Scientist: This site on PhoB, the bacterial phosphate regulon's transcriptional regulator, mixes exposed hydrocarbon with charged and polar groups across helices and a strand edge. How does a nanobody cover one without stranding the other?

The target: MGKTQAMTKQRPARILIVDDEENVVDLITINLQRDGYQVVSAFTGEEALDLIKTERPDLIILDLMLPGIEGLEVCRQVRSIPQYAGIPILILSAKVTEVDRVLGLEMGANDYITKPFSVRELVSRVRVWLRKNHEPKQEVVSQEQVFSHKDLRINFERYEVTMGGKKILLSPKEMKLLFFFARNPGKVYSRDQLIDQIWGETFVIPRSVDVHISHLRRLIEKDPRKPAYIVTIPGVGYKFDDSES

The starting nanobody: QVQLVESGGGLVQAGGSLRLSCAASGFTFSRYVMGWYRQAPGKQRELVAAISSGGITDYGDSVKGRFTISRGNAKNTVYLQMNSLSVEDTAVYYCARFDFSRRGGATDVGLEYWGQGTQVTVSS

Modelled complex:
Amino acid sequence: MGKTQAMTKQRPARILIVDDEENVVDLITINLQRDGYQVVSAFTGEEALDLIKTERPDLIILDLMLPGIEGLEVCRQVRSIPQYAGIPILILSAKVTEVDRVLGLEMGANDYITKPFSVRELVSRVRVWLRKNHEPKQEVVSQEQVFSHKDLRINFERYEVTMGGKKILLSPKEMKLLFFFARNPGKVYSRDQLIDQIWGETFVIPRSVDVHISHLRRLIEKDPRKPAYIVTIPGVGYKFDDSES
Amino acid sequence: QVQLVESGGGLVQAGGSLRLSCAASGFTFSRYVMGWYRQAPGKQRELVAAISSGGITDYGDSVKGRFTISRGNAKNTVYLQMNSLSVEDTAVYYCARFDFSRRGGATDVGLEYWGQGTQVTVSS
Repeated sequence: MGKTQAMTKQRPARILIVDDEENVVDLITINLQRDGYQVVSAFTGEEALDLIKTERPDLIILDLMLPGIEGLEVCRQVRSIPQYAGIPILILSAKVTEVDRVLGLEMGANDYITKPFSVRELVSRVRVWLRKNHEPKQEVVSQEQVFSHKDLRINFERYEVTMGGKKILLSPKEMKLLFFFARNPGKVYSRDQLIDQIWGETFVIPRSVDVHISHLRRLIEKDPRKPAYIVTIPGVGYKFDDSES
Repeated sequence: QVQLVESGGGLVQAGGSLRLSCAASGFTFSRYVMGWYRQAPGKQRELVAAISSGGITDYGDSVKGRFTISRGNAKNTVYLQMNSLSVEDTAVYYCARFDFSRRGGATDVGLEYWGQGTQVTVSS
């Protein structure tokens, strides 16, 4: 339909805000509308995915801590659909760890802003990303953020994991877990410590750790029953084995 | 009937302080985002500060660090503490209620209810 081309440079950009905190959504909305944007809001990950299809936003502001589908999973799904893959995604989250930031960018987010935040700064970044509609973080990559051990290679800045030269696709939790282990080789962590580091304030039972370790082993171990990378320390927990054997 | 009544304006010397109050009635105050706008002679009305129902605040660039918005939900009152005032802060200050509507995800905000305004004059 040719009307889109005739209108696109003059119509207000549409911003989807995804955050379960109405107070946050309200203040962002006030500032975005004052700057002339149309606003659509979603309070769950499921609602966000529906609205992306129906409202076709030009930019998404996305909280990671959502009820239902997690924010990182929303990001991953948006990037997996060709029609939406180019939409700028700005993460706005209370999760401030280096691992959370890396995972957000690995799942395809264009920017990461931590709470508490300046609404004025957020709106400024929205304006920048709508004009660029690209990934400026590619230009600021640190060169020596690579971990290598045996056949496993992790580029922390580029969010790439390879095993024997082949790229490995990891879920957000698997990536977070692997990155944490790789940054702390040789150190033993209990299941409770891993819960605190990987799941944070989300309540999970310790068996959830075991399930994710099992999944990760199937992706990176030659034989998951005889792990060479992520090993079990009986009665204690798990560690990333940094030995040459 | 929605009413917003500002008070606390006046004449103050540069470097001084004032505290504005806005008494609200005719609606469930605690459910609404409230704000302060100002209009200087010959200029457009500009947002000074906003405060959400849950207490999250936002400020205009020119007042950040000097002004503080707060609310007393039990008293149906929104406040603006203005410190380190300069001549550029001279304006009529208006209390406003933000009205939100959401339909199929689309969100609009309007400013249908304003107070009468209170004059703040900063002398050099």

Colleague: Every structure and outcome here is computed, not measured. Numbering runs sequentially along each chain, without an antibody scheme.

Scientist: What about valine in place of both Phe100 and Thr107, in the binder's CDR3?

Colleague: Phe100 lies against target Asp26, Thr29 and Ile30; Thr107 hydrogen-bonds to target Gln33, Val39 and Ser41. The variant ranks higher and becomes the incumbent, the design to beat. Val100 touches only Asp26, while Val107 keeps the backbone pairing with Val39 and adds contact with Thr29. A nonpolar branch may suit that spot, but either change could be responsible.

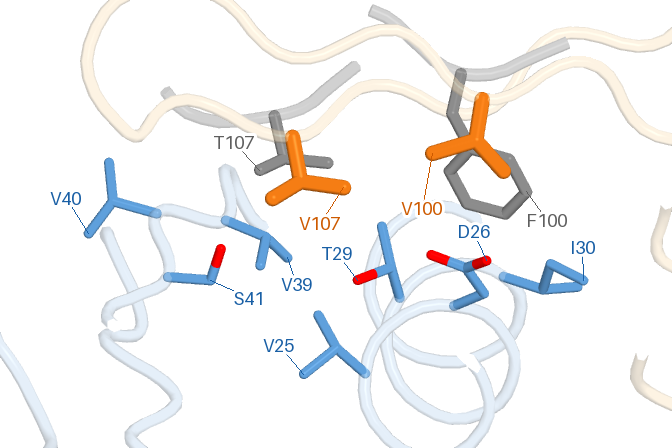
Valine in place of Phe100 and Thr107 near target Asp26, Thr29 and Val39, with old side chains gray, new ones orange and target residues blue. Only one of the repeated predictions is pictured each time, with dashes for its possible hydrogen bonds; the description keeps to bonds found in a majority of the models.

Scientist: And leucine in place of Ile56, in CDR2?

Colleague: Ile56 rests on target Val24 and Leu27. Predicted binding is improved, so leucine is carried forward. It meets target Asn23 and Val24, and binder Ser52 gains a hydrogen bond to Asn23. Moving the branch outward may help the loop settle.

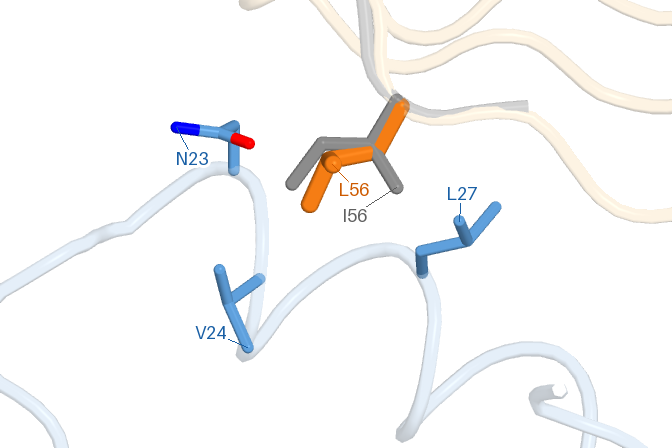
Leucine in place of Ile56, beside target Asn23, Val24 and Leu27.

Scientist: Asparagine in place of Ser52, with tyrosine in place of Arg102?

Colleague: Ser52 bonds to target Asn23; Arg102, in CDR3, touches target Glu22 and forms a salt bridge with Asp26. The pair ranks far lower. No reliable pose emerges, though losing a positive charge beside two acids is a plausible cost.

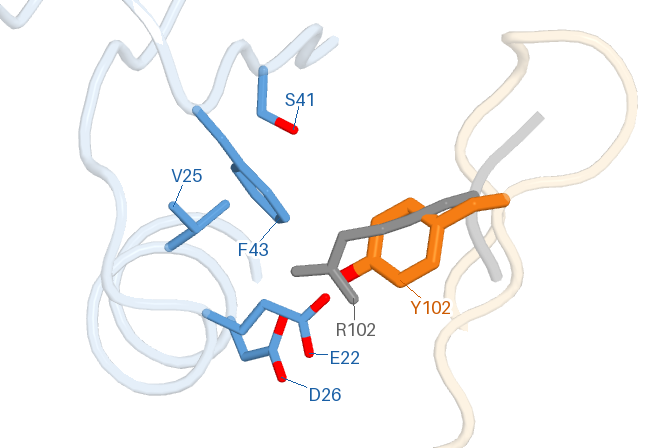
Tyrosine in place of Arg102, overlaid on the earlier pose near target Glu22 and Asp26.

Scientist: How about valine in place of Asp58 and threonine in place of Val107?

Colleague: Asp58, in CDR2, bonds to target Asn31 and touches Leu27 and Val119; Val107 sits against target Thr29 and Val39. This comes out far behind in the prediction. Val58 keeps the packing but loses the hydrogen bond, while Thr107 trades packing against Val39 for a bond to target Ser41. Either loss could matter.

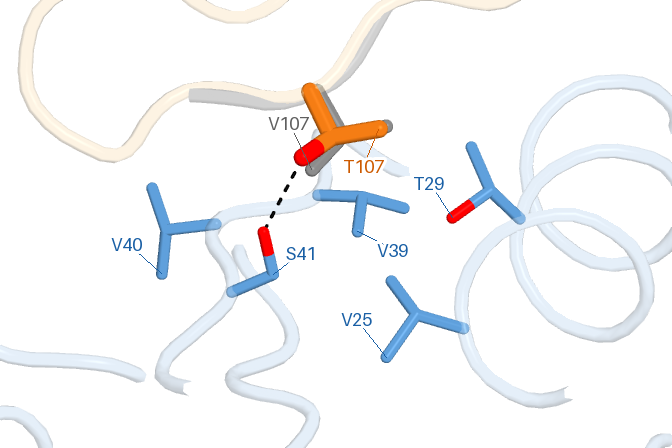
Threonine in place of Val107, near target Thr29, Val39 and Ser41.

Scientist: Suppose asparagine in place of Ser52 comes with tyrosine in place of Val109?

Colleague: Ser52 engages target Asn23, and Val109, in CDR3, nestles among target Thr29, Ile30 and Gln33. The combination is predicted to be severely damaging. The nanobody docks differently, with Asn52 at target Gln77, Ser80 and Ile81, and Tyr109 on target Pro82. Perhaps the original site cannot accommodate the larger residues.

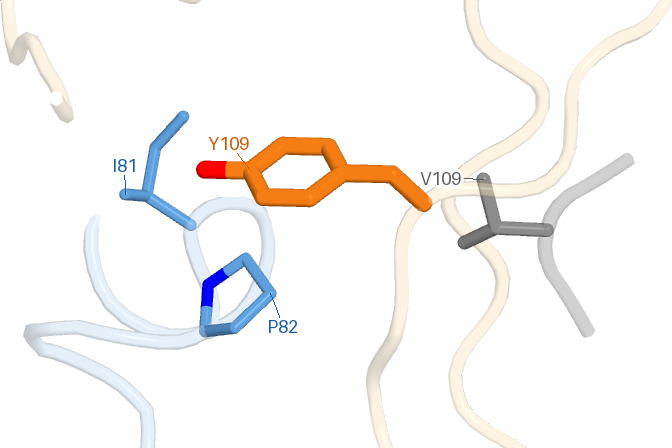
Tyrosine in place of Val109 near target Ile81 and Pro82, with the earlier binder overlaid on the variant's pose.

Scientist: What does threonine in place of Val109 do alone?

Colleague: Valine's methyl groups face that same patch on the target helix, and the variant ranks worse. Threonine still touches Thr29 and Ile30 and adds a hydrogen bond to Gln33. Since the shapes are similar, the position seems to prefer hydrocarbon; the new bond may not repay stripping water from a hydroxyl.

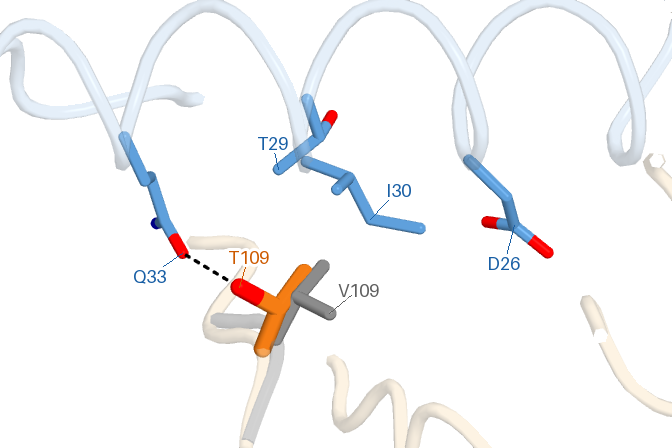
Threonine in place of Val109, beside target Thr29, Ile30 and Gln33.

Scientist: Alanine in place of Leu56, plus arginine in place of Asp108?

Colleague: Leu56 covers target Asn23 and Val24, whereas Asp108, in CDR3, only grazes target Gln33. Predicted binding is sharply reduced. With no dependable pose, lost packing and reversed charge both remain possible causes.

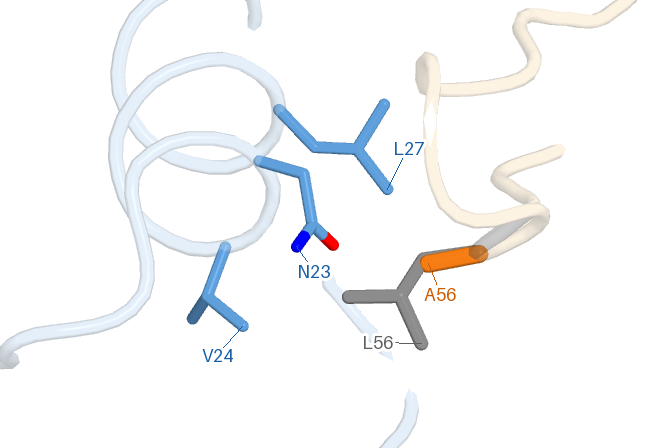
Alanine in place of Leu56, overlaid on the earlier pose near target Asn23, Val24 and Leu27.

Scientist: And just leucine in place of Val107?

Colleague: Val107 fits against target Thr29 and Val39, pairing backbones with the latter. Leucine ranks far worse, and its placement is uncertain. Valine's compact, beta-branched shape favors extended backbone, which may support the pairing.

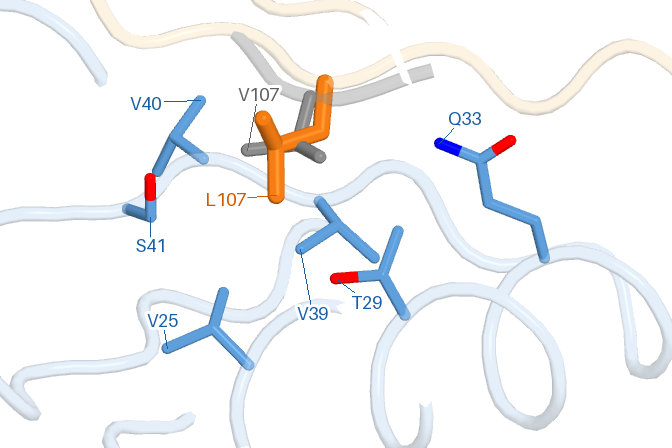
Leucine in place of Val107, with target Thr29, Gln33 and Val39.

Scientist: What of glutamine in place of Tyr59 and serine in place of Phe98?

Colleague: Tyr59, in CDR2, has no consistent target contact; Phe98, in CDR3, leans on target Ile30. The variant falls far behind in the prediction, without a trustworthy pose. Removing the rings might uncover Ile30 or loosen the binder's own loops.

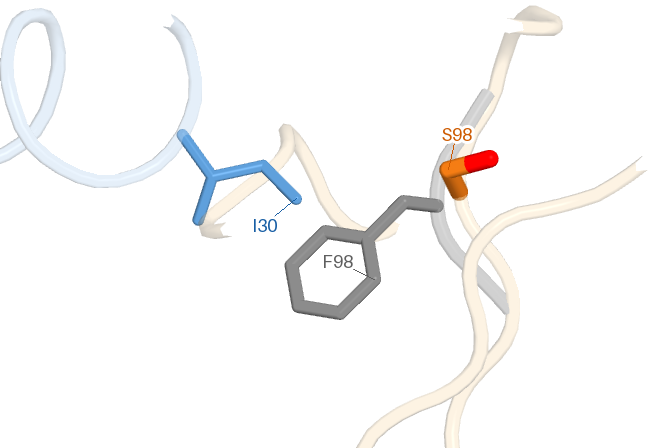
Serine in place of Phe98, overlaid on the earlier pose beside target Ile30.

Scientist: Serine in place of Gly54, together with alanine in place of Val109?

Colleague: Gly54, in CDR2, brushes target Asn23, while Val109 spans target Thr29, Ile30 and Gln33. This ranks much lower. Ser54 bonds to Asn23 as binder Ser52 lets go of its bond, and Ala109 packs against Ile30 alone. Alanine may be too small, although losing glycine's flexibility could also hurt.

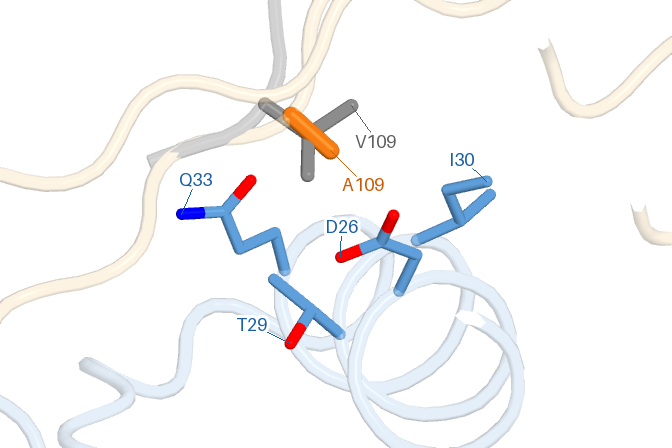
Alanine in place of Val109, near target Thr29, Ile30 and Gln33.

Scientist: How do histidine in place of Val100 and tryptophan in place of Ala106 fare?

Colleague: Val100 touches target Asp26; Ala106, also in CDR3, scarcely reaches target Val39 and Val40. Predicted binding is reduced. His100 bonds to target Glu22 and Asp26, and Trp106 spreads over target Arg14, Gln38, Val40 and Glu55, bonding to Glu55. However, binder Leu47 leaves target Arg34, binder Arg102 leaves Glu22, and binder Ser52 loses its hydrogen bond. The added bulk may unsettle the wider interface.

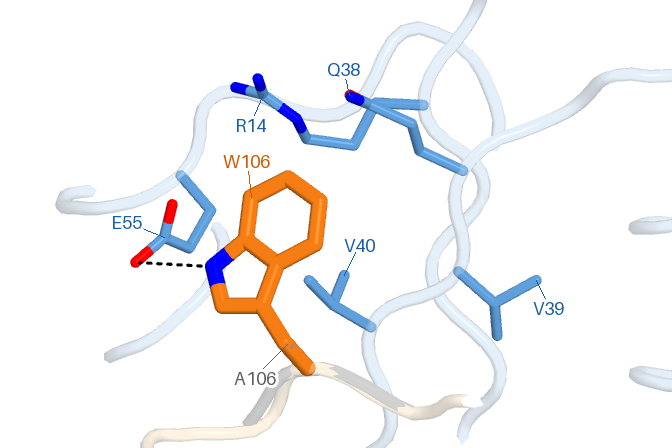
Tryptophan in place of Ala106, near target Arg14, Gln38, Val40 and Glu55.

Scientist: Threonine in place of Gly105, with serine in place of Asp108?

Colleague: In CDR3, Gly105 pairs backbones with target Ser41, and Asp108 skims target Gln33. Together the changes are predicted to be damaging. Thr105 preserves the pairing and reaches target Leu51, while Ser108 stays peripheral, so the contacts don't explain the result.

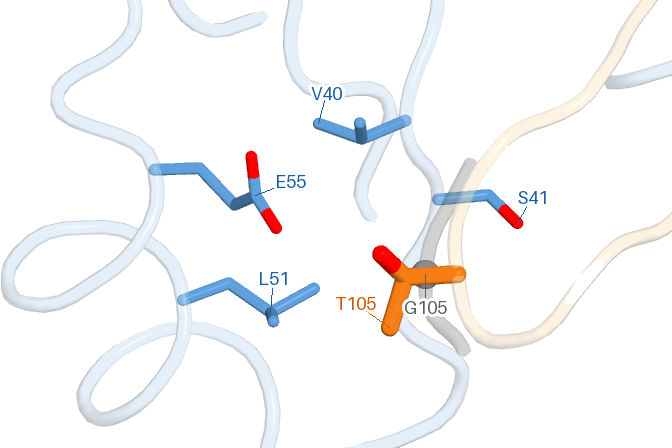
Threonine in place of Gly105, beside target Ser41 and Leu51.

Scientist: What about lysine in place of Arg102 and leucine in place of Val107?

Colleague: Arg102 engages target Glu22 and Asp26; Val107 contacts target Thr29 and Val39. The variant ranks lower than the incumbent. Lys102 makes its salt bridge with target Glu47 instead. Leu107 does find a pose here, bonding to Val39's backbone without packing against it, and binder Gly105 loses its pairing with target Ser41. The loop probably follows the strand less closely.

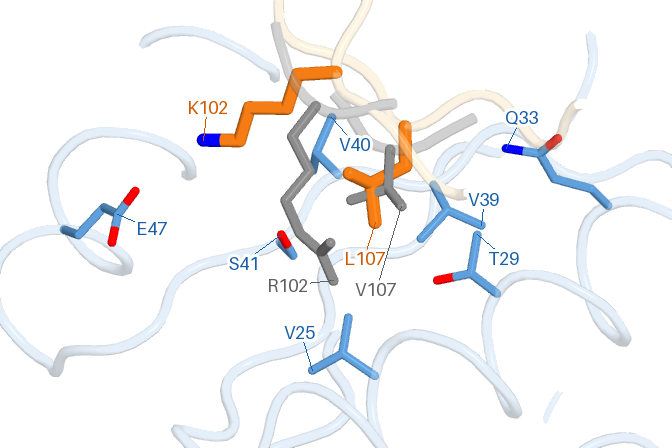
Lysine in place of Arg102 and leucine in place of Val107, with target Thr29, Val39, Ser41 and Glu47.

Scientist: And tyrosine in place of Ala106, with isoleucine in place of Val109?

Colleague: Ala106 hardly meets target Val39 and Val40; Val109 lies on target Thr29, Ile30 and Gln33. This comes out ahead in the prediction, and both changes stay. Tyr106 covers target Arg14, Gln38, Val40 and Glu55, hydrogen-bonding to both charged residues. Ile109 retains Thr29, Ile30 and the backbone bond to Gln33. A hydroxyl that both donates and accepts may suit that charged pair, but isoleucine's extra hydrocarbon could also contribute.

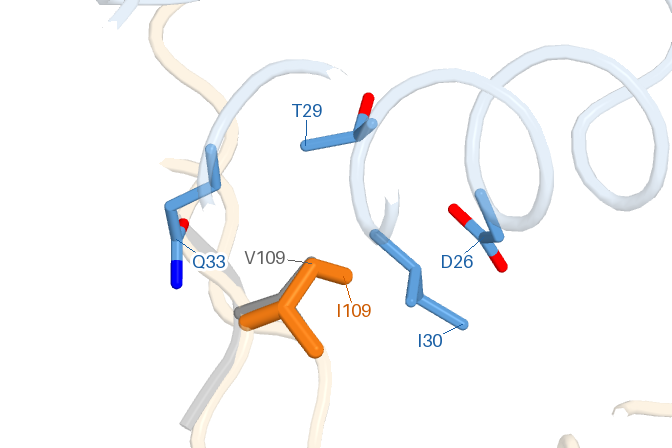
Isoleucine in place of Val109, beside target Thr29, Ile30 and Gln33.

Scientist: Which design is best overall?

Colleague: That one, carrying Leu56, Val100, Tyr106, Val107 and Ile109. It ranks far higher than the start, with a confidently predicted interface.

Its sequence: QVQLVESGGGLVQAGGSLRLSCAASGFTFSRYVMGWYRQAPGKQRELVAAISSGGLTDYGDSVKGRFTISRGNAKNTVYLQMNSLSVEDTAVYYCARFDVSRRGGYVDIGLEYWGQGTQVTVSS

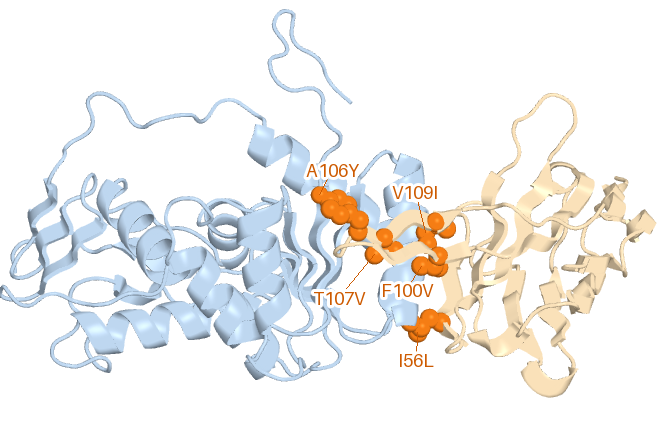
The whole final complex, target pale blue and binder pale orange, with side chains that differ from the start as orange spheres.

Scientist: So what does this target want?

Colleague: The predictions favor a CDR3 that pairs with the target strand at Val39 and Ser41 through compact Val107 and Gly105. They favor nonpolar cover for the target helix, with binder Leu56 on Val24 and Leu27, and binder Phe98 and isoleucine or valine at 109 around Ile30. Polar partners surround these in the best design: binder Arg102 with target Asp26, binder Asp58 with target Asn31, framework Asp61 with target Arg120, and binder Tyr106 with target Arg14 and Glu55.

They disfavor leucine at binder position 107 and threonine at 109. Paired changes also warn, less specifically, against alanine or tyrosine at 109, asparagine at 52, and giving up Asp58, Phe98 or Arg102. Extra contacts alone are no guide: the favored designs add them while keeping the strand pairing and helix cover intact.